Target, the bacterial toxin YoeB: MQTKIIQWDFDAWEDYLYWQTQDKKMLKKINQLVKDISRNPFEGIGKPEPLKGNLTGFWSRRIDGEHRLVYAVEDDKVLIFSCKGHYDD

Starting antibody Fv: VH: QVQLVQSGAEVKKPGASVKVSCKGSGYTDTRASTHWVRQAPGQRLEWIGEIVHVFILPKYNQKFKGRVTLTVDISASTAYMELSSLRSEDTAVYYCARGSLTKKRSGADIWGQGTLVTVSS VL: DVVMTQSPLSLPVTPGEPASISCRSSQSLLDSHGNSDVNWYLQKPGQSPQLLIYGDSNRASGVPDRFSGSGSGTDFTLKISRVEAEDVGVYYCMQDYHVTRTFGQGTKVEIK

Backbone model:
């Protein structure tokens, strides 16, 4: 299945802009992950995992050891919730 | 300071529907969710569901067999719970509560005052 | 659904004495990283619930340090080191790990 729409939460967009000025390697990784999600929403690069608890319905992929891309998929949309930091305690 | 204000008490007949509103400040609070919890007289708290405000993603307790619909109007800073096909055992105080999505583990730290819904013939 | 079982259901206390409330889940609440997610709420007479503890052991903002939470997996405990008159009400544990959240039966704490 291939999604047709990428919808960014505004705070996630601010994360993306942060990487654009602070670390272009992170930006490139995020771009790879989003592209892979559009083709393979629940499997692929970055060790996709379903989230639990108050983030149930969201998925996580690794950007690196510290940072995660958090997203959901609805119909043909990829919904980007966060791309800086992680939600493990 | 965020406050949650719920709509007033309602009296309904069996088979009817009720829609409870929950209004808070902060249309921009997209990093939050709204929980709905009810409490029948003398009974424990019972979780009805949760709606994640960003992207409008509801989650439901299956006990309600599709009788509940959760919605949110972000621009109006208002969440809604609609319960249809009401039965006498649905008589309860219905609470809304907000949770934070900034951490994986957090609790519902802001609660509405509750809305009494009475279902009687 | 996960059943949360509280003990005791009624807890008469003398002010200044410690109190302890147990909560047991019917299933393990551990994630793949060894974390669980149990919250504790207090409902004072005539009031909405208020959050005391989240994530097993973290005190919510403004909650006095006489309240502490502990436990993991299936067994969880709320402790009040020195009960005060204002602590009366019904205490609920809630598992916040599985999609359908569930509460314990409640423990009514009252001054004897």
């Amino acid at each position: 299945m291939q999604t047709k729409i990428i919808q960014w939460d505004f705070d996630a967009w601010e994360d993306y802009l942060y990487w654009q000025t602070q670390d272009k390697k992170m930006l490139k990784k995020i771009n790879q992950l989003v592209k892979d999600i559009s083709r393979n929403p629940f499997e692929g690069i970055g060790k996709p995992e379903p989230l639990k608890g108050n983030l149930t319905g969201f998925w996580s992929r690794r950007i690196d050891g510290e940072h995660r891309l958090v997203y959901a998929v609805e119909d043909d949309k990829v919904l980007i919730f966060s791309c800086k930091g992680h939600y493990d305690d | 300071q965020v406050q949650l204000v719920q709509s007033g008490a309602e009296v309904k007949k069996p088979g009817a529907s009720v829609k409870v509103s929950c209004k808070g400040s902060g249309y921009t609070d997209t990093r939050a969710s709204t929980h709905w919890v009810r409490q029948a007289p003398g009974q424990r708290l019972e979780w009805i569901g949760e709606i994640v405000h960003v992207f409008i993603l509801p989650k439901y307790n299956q006990k309600f067999k599709g009788r509940v619909t959760l919605t949110v109007d972000i621009s109006a800073s208002t969440a809604y719970m609609e319960l249809s096909s009401l039965r006498s055992e649905d008589t309860a105080v219905y609470y809304c509560a907000r949770g934070s999505l900034t951490k994986k583990r957090s609790g519902a730290d802001i609660w509405g005052q509750g809305t009494l819904v009475t279902v009687s013939s | 659904d996960v059943v949360m079982t509280q003990s005791p259901l009624s807890l008469p206390v003398t002010p200044g004495e410690p109190a302890s409330i147990s909560c047991r889940s019917s299933q393990s609440l551990l994630d793949s990283h060894g974390n669980s997610d149990v919250n504790w709420y207090l409902q004072k007479p005539g009031q909405s619930p208020q959050l005391l503890i989240y994530g097993d052991s973290n005190r919510a903002s403004g909650v006095p340090d006489r309240f502490s939470g502990s436990g993991s997996g299936t067994d969880f405990t709320l402790k009040i080191s020195r009960v005060e008159a204002e602590d009366v009400g019904v205490y609920y544990c809630m598992q916040d790990y599985h999609v359908t959240r569930t509460f314990g039966q409640g423990t009514k704490v009252e001054i004897k």

The site on YoeB joins a strand surface (Gln7, Leu79, Ile80, Phe81) to nearby Phe58, acidic Asp9 and Asp11, the Lys52 to Thr56 loop, and Tyr87. Binder residues carry HC (heavy chain) or LC (light chain) and are numbered sequentially along each; unlabelled residues are the target's. Each mutant is built on the incumbent, the best design so far. All structures and binding outcomes here are computed, not measured.

## Mutant 1

Q: HC Val54 touches Asp9 and Phe81, while HC Phe55 lies across the strand surface and Phe58. Say we engineer HC Val54Lys/Phe55Tyr. Predicted gain, loss, or no real change?

A: A large loss. No reliable bound arrangement emerges; perhaps this largely hydrophobic patch resists added charge or polarity.

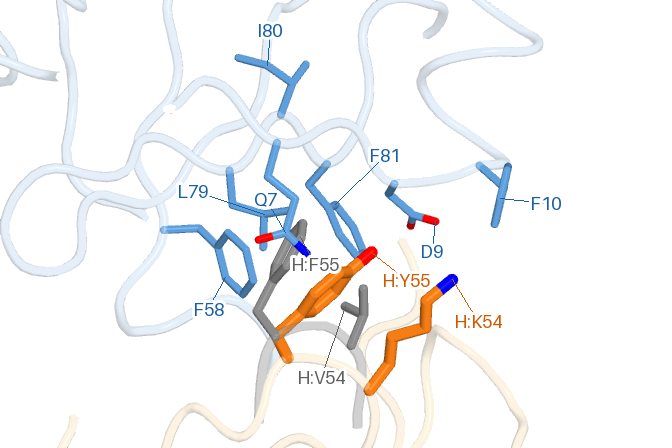
HC Val54Lys/Phe55Tyr near Asp9, Phe58 and Phe81, with old side chains gray, new ones orange and target residues blue. The close-ups each come from a single predicted structure, whose polar contacts are dashed; only those that persist from model to model count as bonds in the text.

## Mutant 2

Q: HC Gly99 makes no lasting target contact. Is HC Gly99Ala predicted to be favourable or unfavourable?

A: Strongly favourable, and it becomes the incumbent. Alanine only grazes Asn54, but neighbouring contacts shift: HC Lys103 leaves Asn54 for Lys84 and Tyr87, and HC Gly107 replaces HC Ser106 in bonding Asn54. The methyl group may steady CDR-H3.

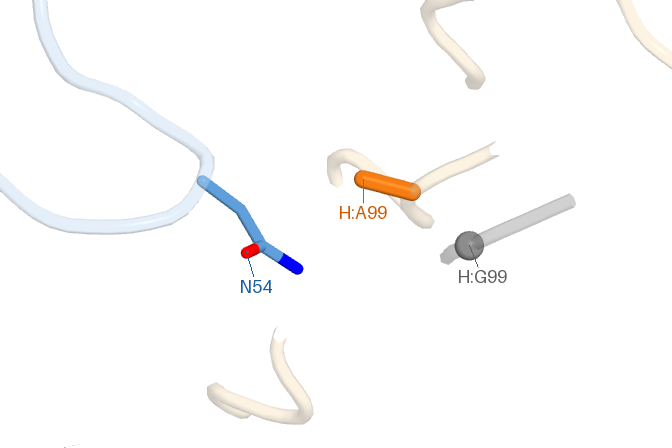
HC Gly99Ala beside Asn54.

## Mutant 3

Q: HC Val54 meets Asp9 and Phe81; the LC Asp96 backbone hydrogen-bonds to Gly53 and Thr56. Does HC Val54Leu/LC Asp96Lys sacrifice predicted binding strength?

A: Yes, heavily. Leucine loses Phe81, as does HC Leu101, and lysine trades the Thr56 bond for one to Asn54. Either disturbance could be responsible.

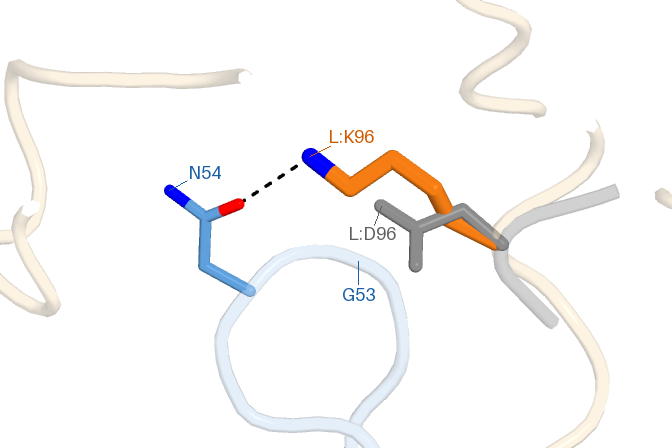
LC Asp96Lys beside Gly53 and Asn54.

## Mutant 4

Q: HC Leu57 rests against Glu74 and Leu79; HC Ala99 grazes Asn54. Does HC Leu57His/Ala99Leu retain less predicted affinity than the incumbent?

A: Yes, far less. Histidine keeps both contacts and adds a hydrogen bond to Glu74, while leucine presses against Asn54. These contacts do not explain the drop.

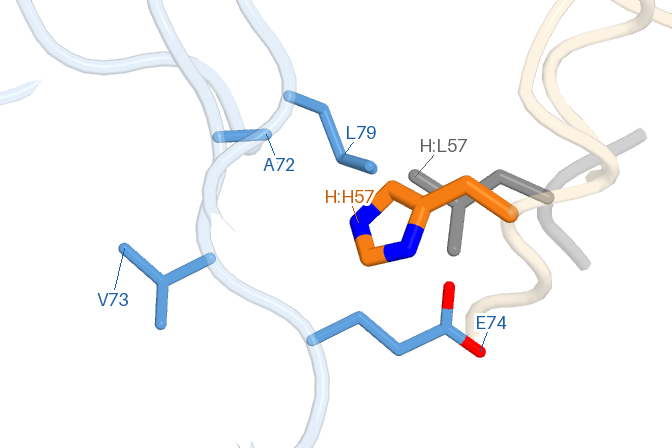
HC Leu57His near Glu74 and Leu79.

## Mutant 5

Q: HC Val54 and HC Phe55 together cover Asp9 and the strand surface. Is HC Val54His/Phe55Met expected to improve binding, or be a liability?

A: A serious liability. Histidine loses Phe81, and methionine keeps Phe58, Leu79 and Phe81 but gives up Gln7 and Asp9. The original pair probably fits more closely.

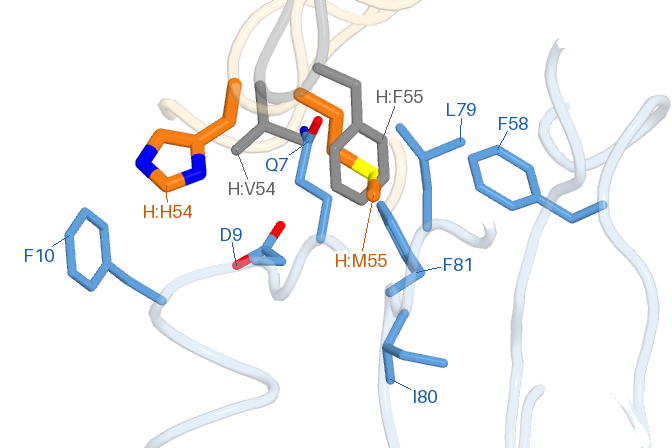
HC Val54His/Phe55Met near Gln7, Asp9, Phe58 and Phe81.

## Mutant 6

Q: HC Thr102 brushes Tyr87; LC Asp96 bonds to Gly53 and Thr56. Say we introduce HC Thr102Tyr/LC Asp96Gln. Predicted gain, loss, or no real change?

A: Loss. Tyrosine adds no contact, and HC Lys103 releases Lys84 and Tyr87. Glutamine, like lysine earlier, exchanges Thr56 for Asn54, suggesting that aspartate positions this backbone better.

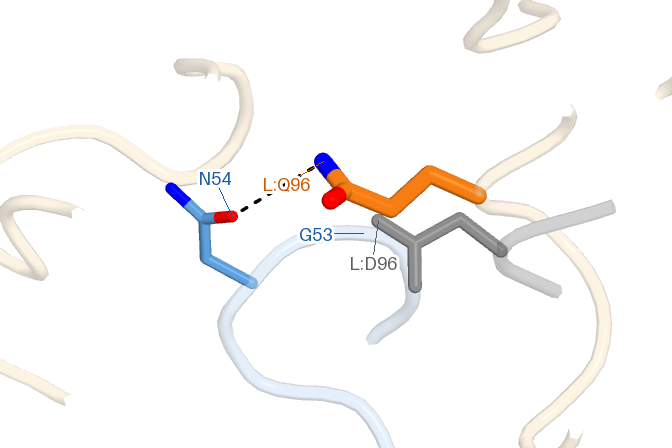
LC Asp96Gln beside Gly53 and Asn54.

## Mutant 7

Q: HC Ser106 skims Asn54; LC Arg101 bonds to the Gly53 backbone and touches Thr56. Is HC Ser106Gln/LC Arg101Tyr computed to be favourable or unfavourable?

A: Strongly unfavourable. Both new residues make only glancing contact, and hydrogen bonds to Gly53 and Asn54 disappear. Arginine may help anchor this loop.

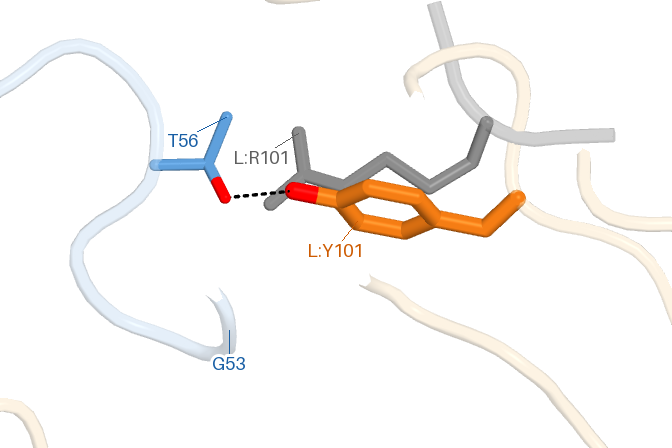
LC Arg101Tyr beside Gly53 and Thr56.

## Mutant 8

Q: The HC Ser100 backbone bonds to Asn54; LC Asp31 just reaches Lys52. Does HC Ser100Lys/LC Asp31Glu sacrifice modelled binding strength?

A: Yes. The backbone bond survives, and glutamate lies against Lys52 but also approaches Asp88. Repulsion between these acids may contribute.

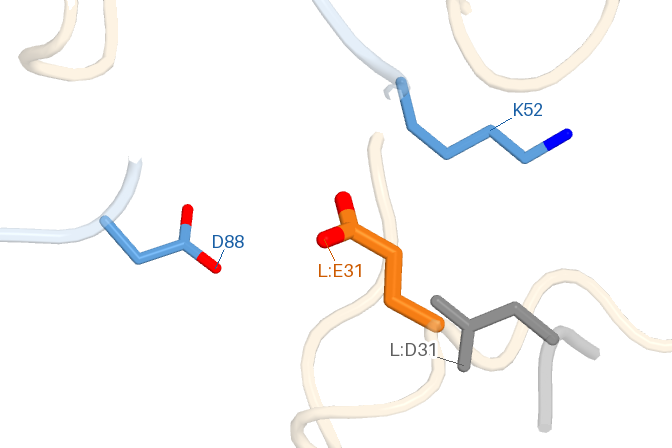
LC Asp31Glu near Lys52 and Asp88.

## Mutant 9

Q: HC Arg31 forms salt bridges with Asp9 and Asp11 and bonds to the Phe81 backbone; HC Ala99 grazes Asn54. Does HC Arg31Tyr/Ala99Leu retain less predicted affinity than the incumbent?

A: Yes, less. Tyrosine hydrogen-bonds to both aspartates but cannot pair their charges, a likely cost. Leucine again contacts Asn54 and may share the blame.

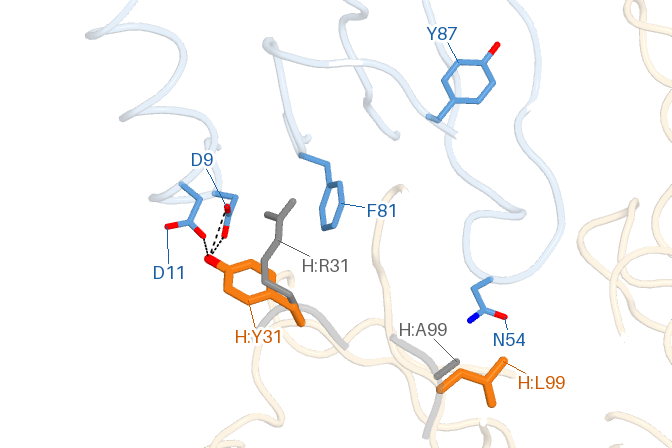
HC Arg31Tyr/Ala99Leu with Asp9, Asp11, Asn54 and Phe81.

## Mutant 10

Q: HC Thr102 brushes Tyr87; HC Lys104 has no stable contact in the incumbent. Is HC Thr102Asp/Lys104Pro expected to improve binding, or be a liability?

A: It improves predicted binding, and both mutations carry forward. Proline takes over Tyr87 from HC Lys103, which joins HC Ser106 in bonding Asn54; aspartate only skims Phe81 and Tyr87. Proline may stiffen CDR-H3 usefully, though neither mutation is tested alone.

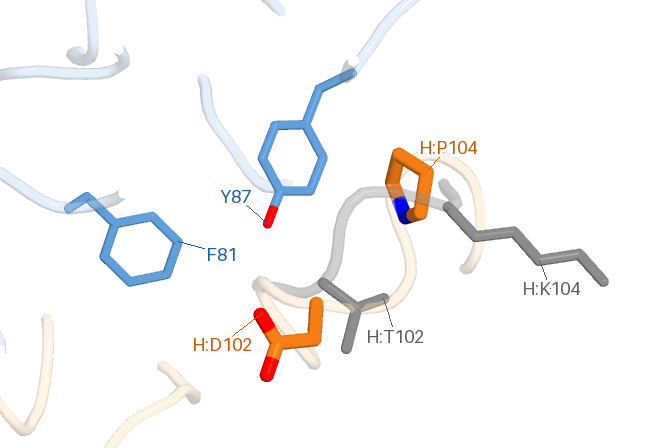
HC Thr102Asp/Lys104Pro near Phe81 and Tyr87.

## Mutant 11

Q: HC Arg31 pairs with Asp9 and Asp11 and contacts Phe81. Say we engineer HC Arg31Glu. Predicted gain, loss, or no real change?

A: A large loss, with no dependable model of the complex. Glutamate probably turns attraction to the aspartates into repulsion.

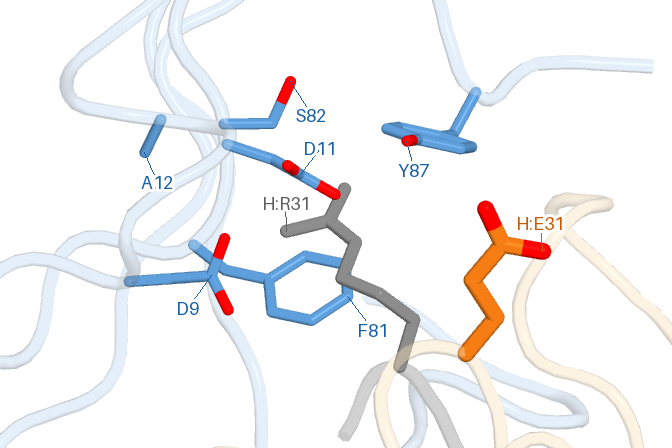
HC Arg31Glu overlaid on the incumbent's pose, near Asp9, Asp11 and Phe81.

## Mutant 12

Q: LC Asp37 bonds to the Gly53 backbone; LC Tyr97 leans on Lys52. Is LC Asp37Tyr/Tyr97Phe predicted to be favourable or unfavourable?

A: Favourable, giving a new incumbent. The new tyrosine covers Lys52 and Gly53, while phenylalanine keeps the Lys52 contact. Aromatic packing may outweigh the lost hydrogen bond, but the credit cannot be divided.

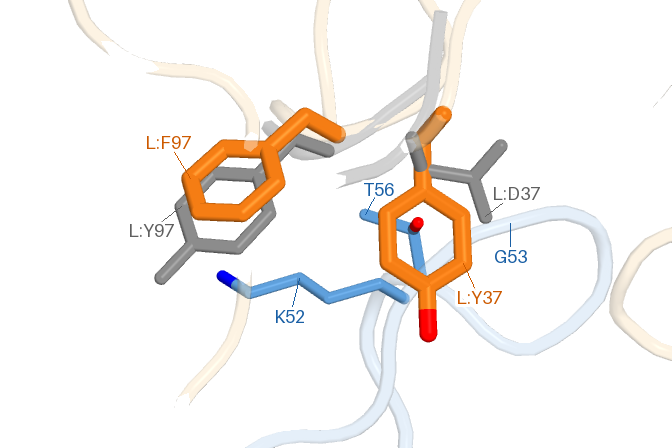
LC Asp37Tyr/Tyr97Phe near Lys52, Gly53 and Thr56.

## Mutant 13

Q: HC Phe55 spans Gln7, Asp9, Phe58 and Leu79 to Phe81. Does HC Phe55Glu sacrifice computed binding strength?

A: Yes, severely. The binder sits differently, with glutamate bonding to Gln7 and touching Leu79. An acid is probably a poor cover for a hydrophobic patch beside Asp9.

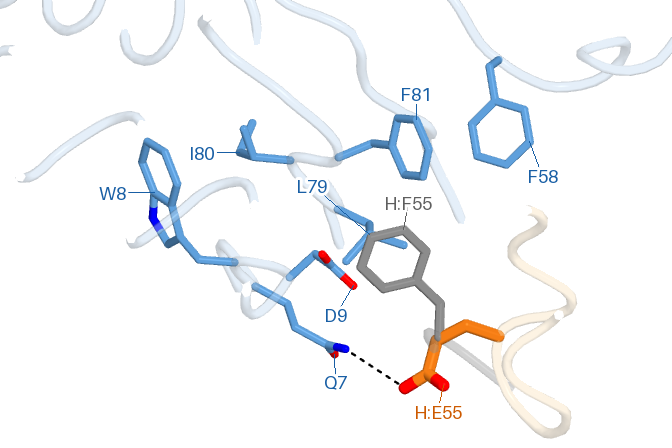
HC Phe55Glu near Gln7, Phe58, Leu79 and Phe81.

## Mutant 14

Q: HC Pro104 contacts Leu55 and Tyr87 and shares a backbone bond with Asn54; LC Ser32 grazes Glu49. Does HC Pro104Leu/LC Ser32Asp retain less predicted affinity than the incumbent?

A: No, about the same, so the incumbent stays. Leucine keeps proline's partners and adds Leu51, while aspartate makes no lasting contact. Asn54 contacts lost elsewhere may offset any gain.

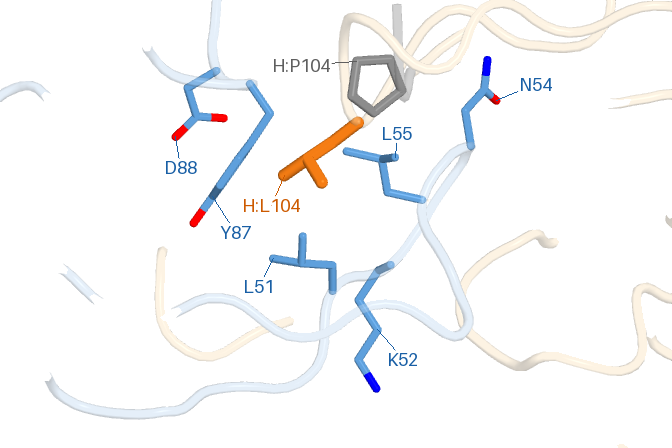
HC Pro104Leu near Leu51, Asn54, Leu55 and Tyr87.

## Mutant 15

Q: LC Tyr37 covers Lys52 and Gly53; LC Arg101 bonds to the Gly53 backbone. Is LC Tyr37Ala/Arg101Asn expected to improve binding, or be a liability?

A: A liability. Alanine scarcely reaches the loop and asparagine has no consistent contact, so both are probably too short.

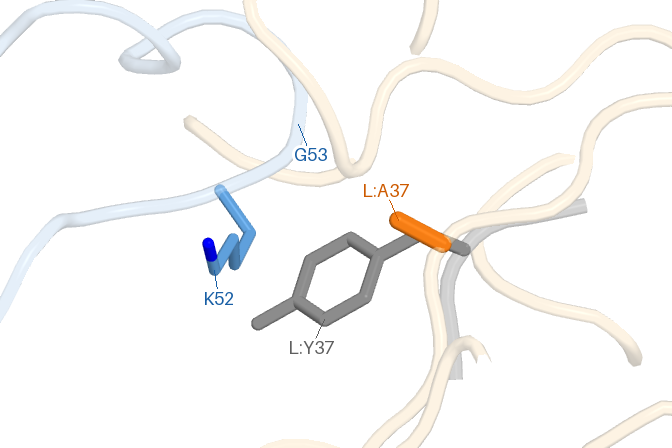
LC Tyr37Ala beside Lys52 and Gly53.

## Mutant 16

Q: HC Ser100 and HC Pro104 bond to Asn54 through their backbones; the proline also meets Leu55 and Tyr87. Say we introduce HC Ser100Tyr/Pro104Gln. Predicted gain, loss, or no real change?

A: No real change, and the incumbent stays. Glutamine keeps Leu55 and trades Tyr87 for Lys52. Both backbone bonds persist, which may explain the tolerance.

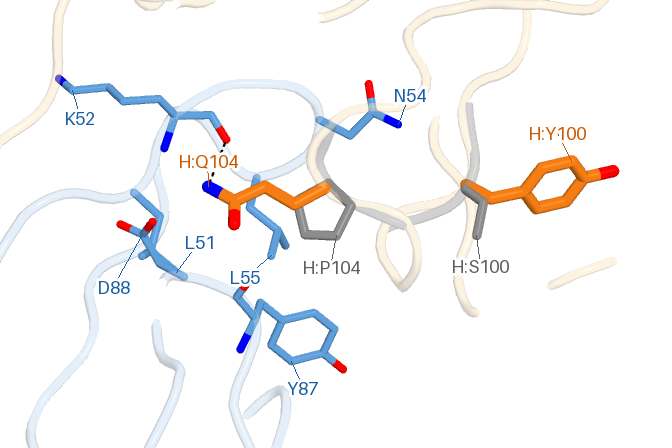
HC Ser100Tyr/Pro104Gln near Lys52, Asn54, Leu55 and Tyr87.

## What the predictions favour

The best design is mutant 12, carrying HC Gly99Ala/Thr102Asp/Lys104Pro and LC Asp37Tyr/Tyr97Phe. It is predicted to bind far better than the start.

Its sequence: VH: QVQLVQSGAEVKKPGASVKVSCKGSGYTDTRASTHWVRQAPGQRLEWIGEIVHVFILPKYNQKFKGRVTLTVDISASTAYMELSSLRSEDTAVYYCARASLDKPRSGADIWGQGTLVTVSS VL: DVVMTQSPLSLPVTPGEPASISCRSSQSLLDSHGNSYVNWYLQKPGQSPQLLIYGDSNRASGVPDRFSGSGSGTDFTLKISRVEAEDVGVYYCMQDFHVTRTFGQGTKVEIK

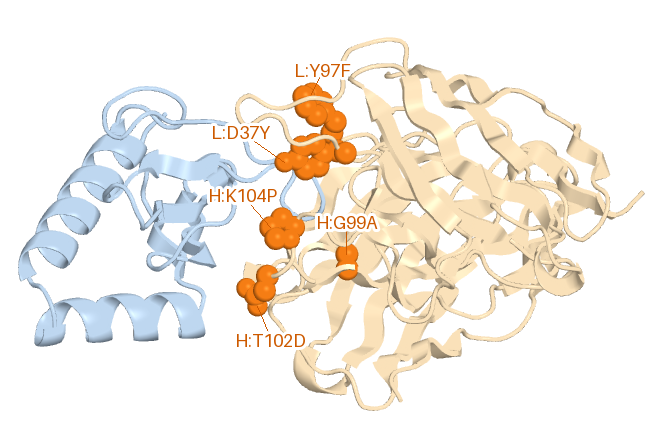
The final complex, with YoeB pale blue, the binder pale orange and side chains that differ from the start as orange spheres.

The predictions favour a positive arginine at HC 31 against Asp9 and Asp11, and phenylalanine at HC 55 over the hydrophobic strand surface. They also prefer alanine to glycine at HC 99, in the loop that surrounds Asn54 with hydrogen bonds. Single mutations support each choice.

Paired mutations suggest, less firmly, compact valine at HC 54, leucine at HC 57, aromatics at LC 37 and LC 97 around Lys52, and LC Asp96 and LC Arg101 holding Gly53. HC Asp102 and HC Pro104 help together, although HC 104 also appears to accept leucine or glutamine with its backbone bond intact.

Above all, the predictions argue against acids at HC 31 or HC 55. They also caution against bulk at HC 54 or HC 99, an acid reaching toward Asp88, and side chains too short to reach Lys52 and Gly53.